The target is O6-methylguanine-DNA methyltransferase, a DNA repair protein, from Gammaproteobacteria (possibly a single domain of it): MNEFTQSIYMNLAQIPKGRIISYGQLAKLAGYPNHSRHVGKTLAKLPKDTTLPWHRVVNSQGRISLSGDSFYKQKERLEKEGIAICENGKIMNFKQVIMQ

The starting binder is a 121-residue nanobody: EVQLVESGGGVVQPGGSLRLSCAASGFTFSSNQMYWYRQAAGIERELIARITQSGRILYVDSVKGRFTISRDNSENTMYLQMNSLRAEDTGLYYCAKLELSPNPYDLELIWGQGTLVTVSS

A model of the two together, with the target as the first chain:
Amino acid sequence: MNEFTQSIYMNLAQIPKGRIISYGQLAKLAGYPNHSRHVGKTLAKLPKDTTLPWHRVVNSQGRISLSGDSFYKQKERLEKEGIAICENGKIMNFKQVIMQ
Amino acid sequence: EVQLVESGGGVVQPGGSLRLSCAASGFTFSSNQMYWYRQAAGIERELIARITQSGRILYVDSVKGRFTISRDNSENTMYLQMNSLRAEDTGLYYCAKLELSPNPYDLELIWGQGTLVTVSS
Repeated sequence: MNEFTQSIYMNLAQIPKGRIISYGQLAKLAGYPNHSRHVGKTLAKLPKDTTLPWHRVVNSQGRISLSGDSFYKQKERLEKEGIAICENGKIMNFKQVIMQ
Repeated sequence: EVQLVESGGGVVQPGGSLRLSCAASGFTFSSNQMYWYRQAAGIERELIARITQSGRILYVDSVKGRFTISRDNSENTMYLQMNSLRAEDTGLYYCAKLELSPNPYDLELIWGQGTLVTVSS
């Protein structure tokens, strides 16, 4: 596992249930503040059976950026954690659940 | 078996300095990111510093400019130089590493036993 991936996964694992973070915030916490685009690719490589909370990562607009089946999987997981999601993928209680 | 053994804790006055060491064994140290956490009485452990395999460093704001993390891969040892110590730095200091768990794919932290730092006026 390369250094970037290990840094991203470590910080991903620390996101509490019922909270969310943006791709850019996750990159910054991992020590790579200019690499937010690489975070999405890194999360996409997670095995399907992972317990790492990839679903807790959204874009800086507070919106699910995935599409198709992945959109609905992320929406369902967030809803089970008490995070309200609009039909267009926007986090309704964004200010209450976003980590800093 | 993975082992992390912290040392160098003690009692110092405010403004003083301490150097902590973390001796690692049972894994390829040079391939692992290493972490310092601390725990004050009555609160959760908090990350204070991280050093990657290549030496990239993160500090939390409360220790920036006062603490210096380093590693010596030839000695399988991580260090924390703590300067300008304050009463709020009192606590147990732990080193840690990430452990990958397959099936399901997950990460957990492996901890040392901790070394006590007491900053008293």

Residues are numbered sequentially along each chain, not by an antibody scheme. The site includes the target's N-terminus and first helix (Met1, Glu3, Gln6, Ser7, Tyr9, Met10), a helix end and turn at Ala30 to Tyr32, and a loop from Leu46 to Leu52. The binder's CDR1 and CDR2 meet the first helix, CDR2 also reaches the turn, and CDR3 spans the first helix and the loop.

None of these binders has been made or assayed, so structures and binding effects alike are predictions. Each round modifies the parent sequence, meaning the best design so far.

## Round 1: Position 33

Q33F is predicted to diminish binding sharply, and the parent sequence stays. Gln33, in CDR1, lies against the target's Gln6 and Ser7, hydrogen bonding to Ser7 and the backbone of Glu3. The variant cannot be placed reliably on the target, so its contacts are unknown, but a phenyl ring has no way to make those bonds.

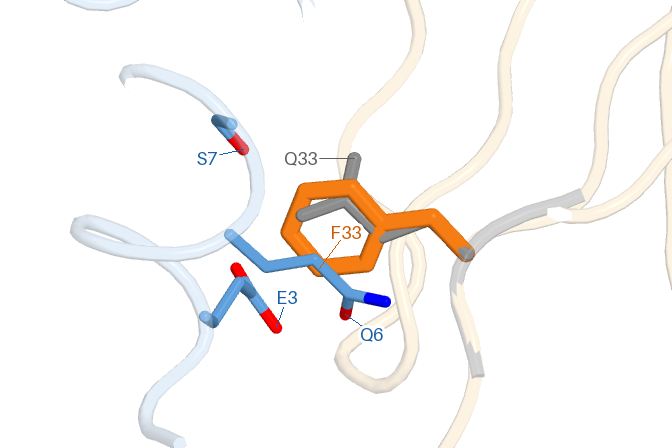
Q33F laid onto the parent's pose, with the old side chain gray, the new one orange, and target Glu3, Gln6 and Ser7 blue. These views use one predicted model apiece and draw its polar contacts as dashes; the text counts only contacts that most of the models share.

## Round 2: Position 53

With Q53P, predicted affinity decreases steeply, so the replacement is dropped. Gln53, in CDR2, rests on the target's Glu3 and hydrogen bonds to its Gln6. No dependable complex emerges for the variant. Proline may distort a turn in which the binder's Thr52 and Ser54 both hydrogen bond to target Glu3.

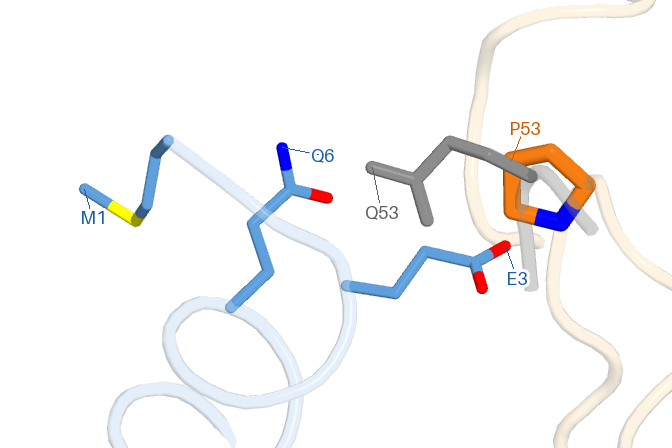
Q53P beside target Met1, Glu3 and Gln6.

## Round 3: Position 105

Y105M leaves predicted affinity about level and is not adopted. Tyr105, in CDR3, nestles among the target's Tyr9, Leu46, Pro47, Thr50 and Leu52, while its backbone hydrogen bonds to Thr50 and Thr51. Methionine keeps these partners except Leu52, and the binder's Pro104 gains contact with target Asp49. A flexible hydrophobic chain seems an adequate stand-in for the ring in this background.

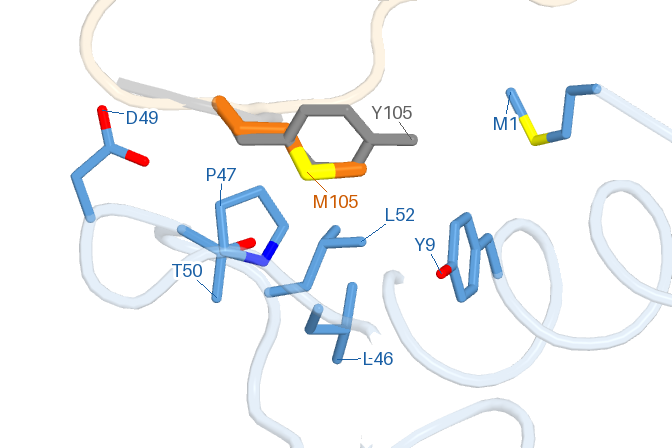
Y105M among target Tyr9, Leu46, Pro47, Thr50 and Leu52.

## Round 4: Positions 98 and 103

L98F + N103R is predicted to boost binding and becomes the parent sequence. Both positions are in CDR3. Leu98 touches the target's Met10, whereas Phe98 reaches Gln6 as well, covering more of the helix. Residue 103 only grazes target Asp49, whether asparagine or arginine. Broader packing and a positive charge near that acid could each help, but this round cannot separate them.

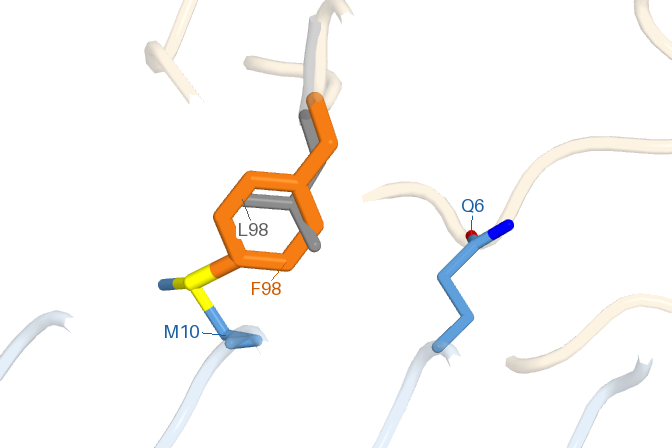
L98F against target Gln6 and Met10.

## Round 5: Positions 35 and 106

Predicted affinity decreases with Y35H + D106E, and neither replacement is kept. In CDR1, histidine still touches target Met10 as tyrosine does. In CDR3, glutamate preserves aspartate's packing and hydrogen bond with target Thr51. The losses lie elsewhere: the binder's Arg50 gives up its bond to target Ser7, and its Leu109 leaves Met10. The interface may have shifted, though either replacement could be responsible.

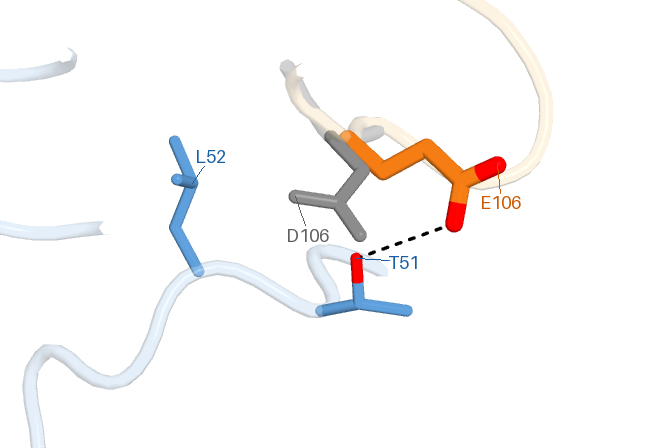
D106E next to target Thr51 and Leu52.

## Round 6: Position 106

D106L is expected to diminish binding, so the parent sequence stands. Aspartate hydrogen bonds to the target's Thr51, which leucine merely brushes. Next door, the backbone of the binder's Tyr105 trades a bond to target Thr50 for one to Thr51. Leucine apparently gives up a polar contact without finding a hydrophobic surface in return.

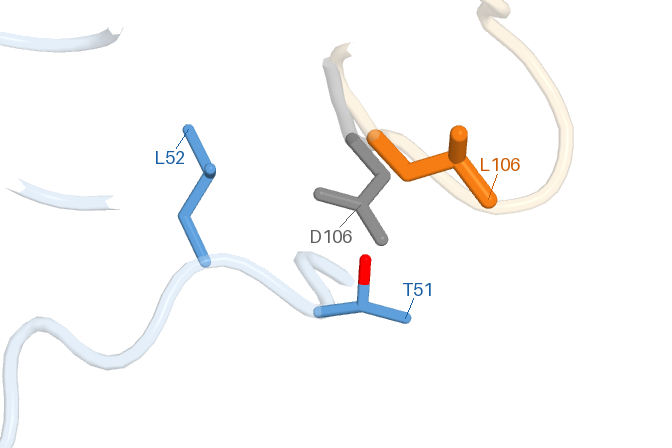
D106L with target Thr51 and Leu52.

## Round 7: Positions 56 and 99

R56T + E99A brings a large decrease in predicted affinity and is discarded. Arg56, in CDR2, lies along the target's Tyr32 and hydrogen bonds to the backbone of Gly31. Glu99, in CDR3, has no consistent contact with the target. The variant's placement is uncertain. Threonine is probably too short to do arginine's job, but Glu99 might also support the shape of its own loop.

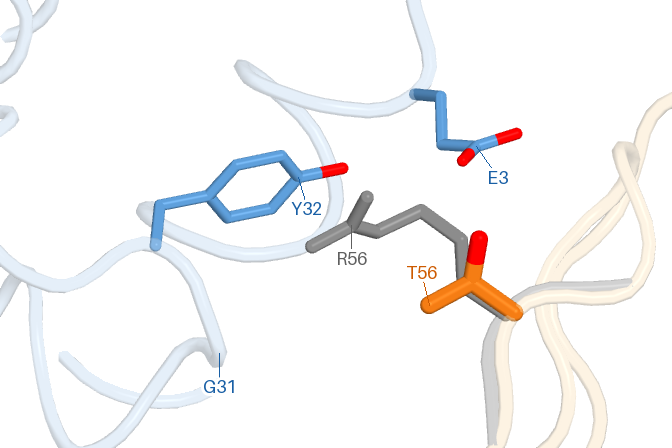
R56T laid onto the parent's pose, near target Glu3, Gly31 and Tyr32.

## Round 8: Position 106

With D106R, predicted affinity increases, and the replacement joins L98F + N103R in the parent sequence. Arginine loses aspartate's hydrogen bond to target Thr51 and scarcely touches that residue, while the binder's Leu100 gains contact with target Tyr9.

Leucine loses the same bond and fares worse, so simply removing the acid is not enough. A positive charge may suit the neighboring target loop, which carries Asp49, but no salt bridge appears to confirm this.

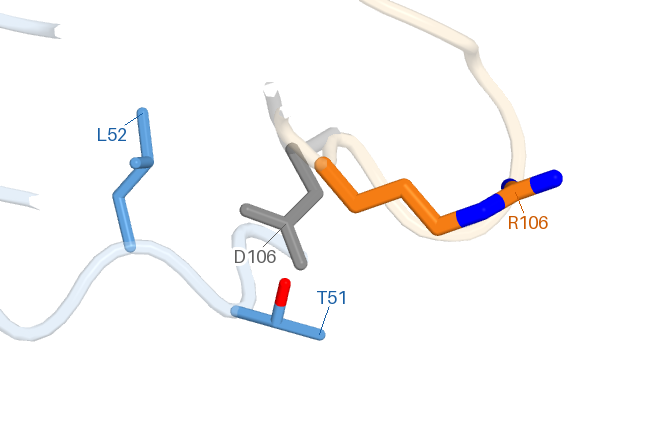
D106R alongside target Thr51 and Leu52.

## Round 9: Position 105

Y105M, made in the current parent sequence, is predicted to diminish binding, and tyrosine stays. Methionine again keeps most of the packing and misses target Leu52. In this parent, however, the Tyr105 backbone also hydrogen bonds to target Asp49, and the variant lacks that bond. This may be why a replacement that is neutral in round 3 now carries a cost.

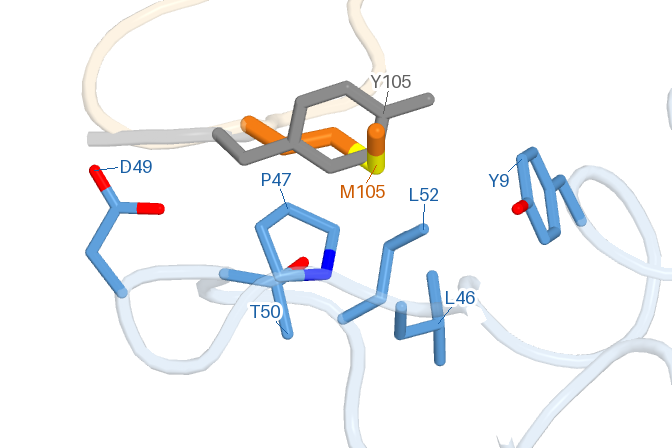
Y105M surrounded by target Tyr9, Leu46, Pro47, Asp49, Thr50 and Leu52.

## Round 10: Position 33

Q33F in this background greatly decreases predicted affinity and is set aside. This time the contacts can be read. The ring lies against the target's Glu3, Gln6 and Ser7, and the backbone bond to Gln6 survives, but glutamine's bonds to Ser7 and the Glu3 backbone are gone.

The binder's Arg50 also loses its bonds to target Ser7 and Ala30, and its Leu58 leaves Gly31. A bulky nonpolar group here seems to disrupt a whole polar network.

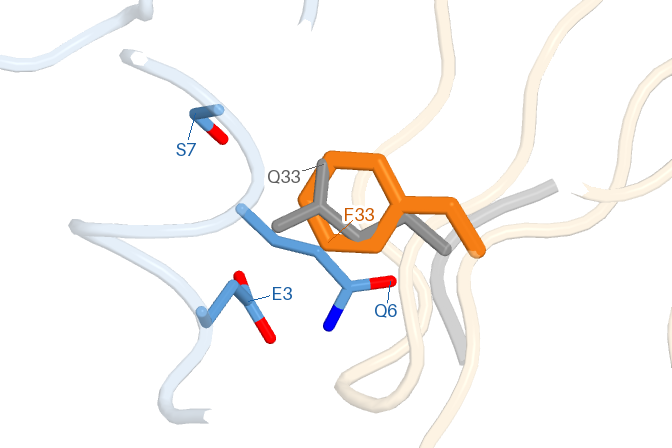
Q33F against target Glu3, Gln6 and Ser7.

## Round 11: Positions 33 and 56

Q33L + R56D is predicted to diminish binding severely, leaving the parent sequence unchanged. There is no trustworthy model of this complex. Leucine cannot supply the side-chain bonds that Gln33 makes to target Glu3 and Ser7, and aspartate lacks the reach and hydrogen bond donors that Arg56 brings to the Gly31 and Tyr32 turn. Either loss, or both, could account for the result.

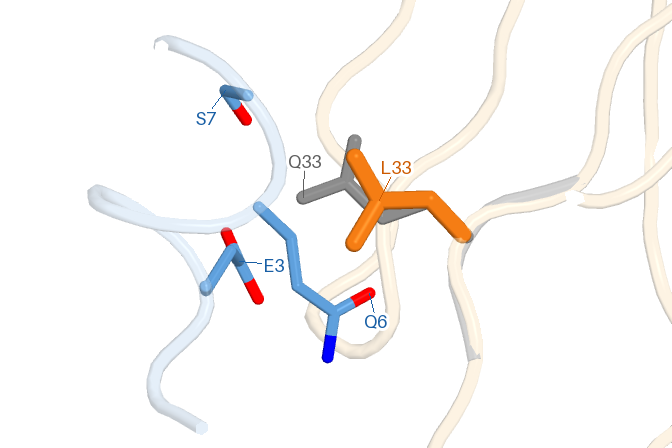
Q33L laid onto the parent's pose, with target Glu3, Gln6 and Ser7.

## Round 12: Position 53

When Q53P is made in the current parent, predicted affinity again decreases sharply, and glutamine is retained. Here Gln53 only leans on target Glu3, and proline does the same. Farther away, the binder's Ser31 loses its backbone bond to target Gln6, Phe98 comes off Gln6, and Leu100 comes off Tyr9. That pattern suggests proline's constrained backbone alters how the nanobody sits on the helix.

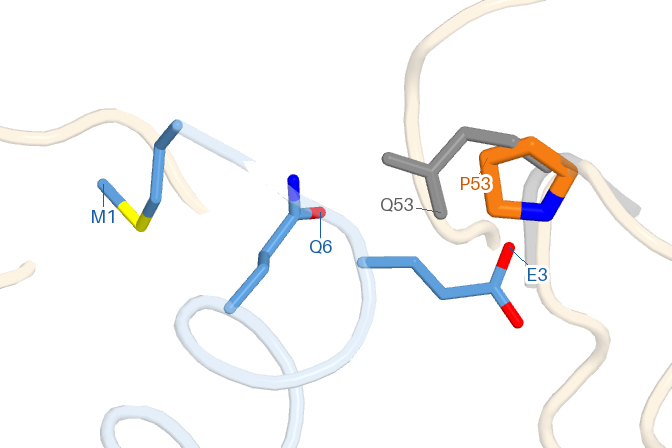
Q53P near target Met1, Glu3 and Gln6.

## Round 13: Positions 103 and 106

R103N + R106E decreases predicted affinity, so both arginines remain. Residue 103 stays at the fringe of target Asp49, and Glu106 restores a hydrogen bond to Thr51. Meanwhile, the binder's Ser31 loses its bond to target Gln6, and Leu100 loses Tyr9. Regaining the Thr51 bond evidently does not offset the rest. The result fits a preference for positive charge on this part of CDR3, without isolating either position.

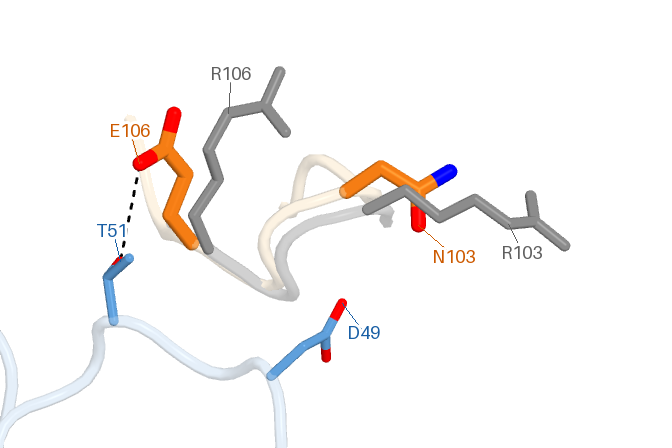
R103N + R106E with target Asp49 and Thr51.

## Round 14: Position 105

Y105R is predicted to diminish binding greatly and goes no further. Backbone bonds to target Thr50 and Thr51 persist, but the one to Asp49 goes, and of tyrosine's packing partners only Leu52 remains. The binder's Leu58, Phe98 and Leu109 also lose contact with target Gly31, Gln6 and Met10, respectively. This largely hydrophobic pocket appears to tolerate a charged group far less well than methionine.

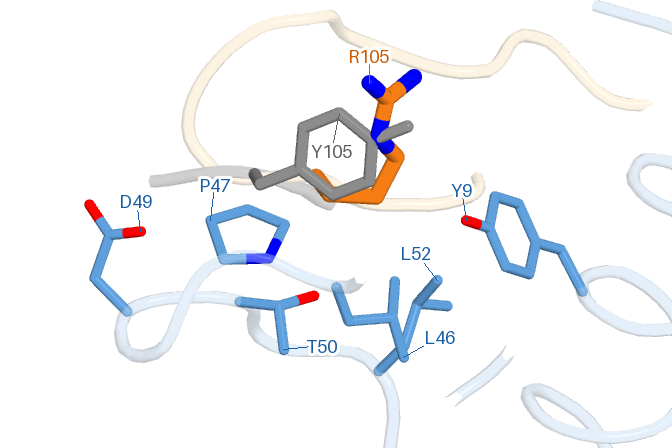
Y105R amid target Tyr9, Leu46, Pro47, Thr50 and Leu52.

## Round 15: Position 50

A large decrease in predicted affinity follows R50Y, which is not carried forward. Arg50, in CDR2, links separate target helices through hydrogen bonds to Ser7 and the Ala30 backbone. Tyrosine makes neither bond and settles against Met10.

The binder's Arg56 gains a salt bridge to target Glu3, but Leu100 loses Tyr9 and Leu107 loses Ala13. The new contacts seem a poor exchange for arginine's hydrogen bonding.

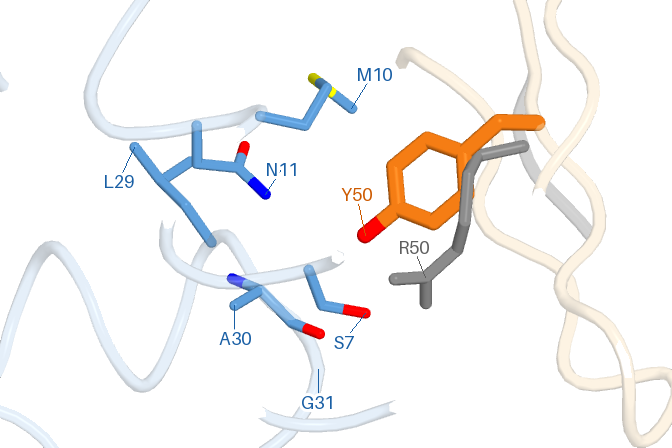
R50Y with target Ser7, Met10, Ala30 and Gly31.

## Round 16: Position 100

L100M is predicted to boost binding and enters the parent sequence. Leu100, in CDR3, contacts the target's Met1 and Tyr9. Methionine keeps both and extends to Leu52, although the binder's Tyr105 gives up Leu52 and its Leu107 leaves Ala13. The longer, unbranched chain plausibly fits better between the target's first helix and its loop.

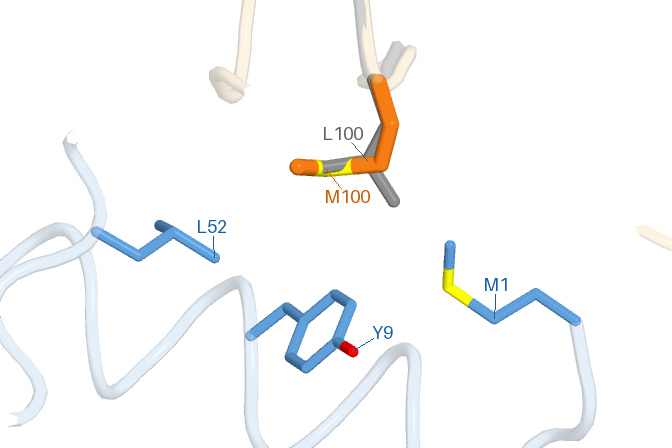
L100M among target Met1, Tyr9 and Leu52.

## Round 17: Position 53

Predicted affinity is essentially unchanged by Q53R, and the parent sequence is kept. Arginine rests on target Glu3 as glutamine does, with no salt bridge, while the binder's Gln33 loses its bond to the Glu3 backbone. Tolerance of arginine supports the idea that proline's trouble here lies in the backbone.

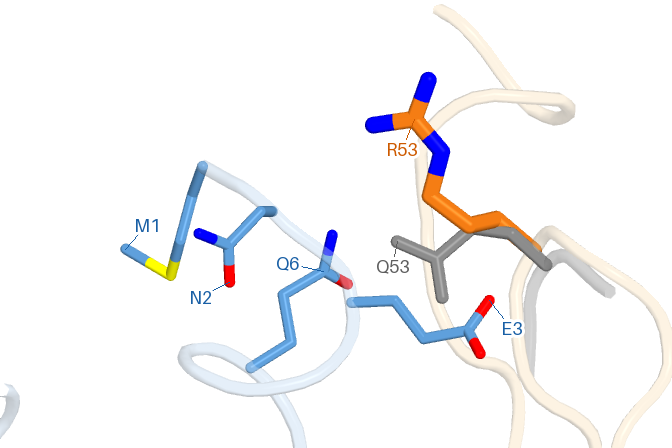
Q53R beside target Met1, Asn2, Glu3 and Gln6.

## The final design

The best design carries L98F + L100M + N103R + D106R, all in CDR3. Its predicted affinity is far higher than the starting binder's, and its interface is modelled with confidence.

Its sequence is: EVQLVESGGGVVQPGGSLRLSCAASGFTFSSNQMYWYRQAAGIERELIARITQSGRILYVDSVKGRFTISRDNSENTMYLQMNSLRAEDTGLYYCAKFEMSPRPYRLELIWGQGTLVTVSS

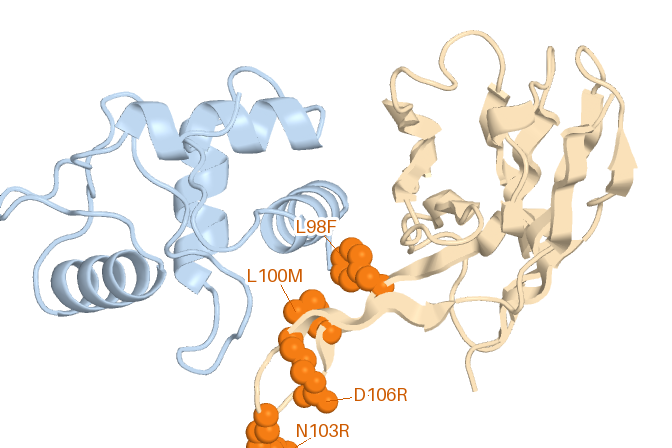
The final complex, with the target pale blue, the binder pale orange, and side chains that differ from the start as orange spheres.

## What this target wants

Around the target's Glu3, Gln6 and Ser7, the predictions favor polar partners: glutamine at binder position 33 and arginine at 50, alongside Thr52 and Ser54, which are never varied. Position 53 accepts glutamine or arginine. Arg56 seems worth keeping against target Gly31 and Tyr32, though it is only ever replaced together with another residue.

Across the target's Met1, Tyr9, Met10, Leu46 and Leu52, the predictions favor hydrophobic coverage from CDR3. That means methionine at 100 and tyrosine at 105, whose backbone also pairs with the target loop. Arginine is preferred at 106, despite making little direct contact. Phe98 and Arg103 are favored as a pair, with their separate shares unknown.

The predictions argue against nonpolar bulk at 33, tyrosine at 50, proline at 53, arginine in the pocket at 105, and leucine or probably an acid at 106. Methionine at 105 is at best neutral, and its effect depends on the surrounding sequence.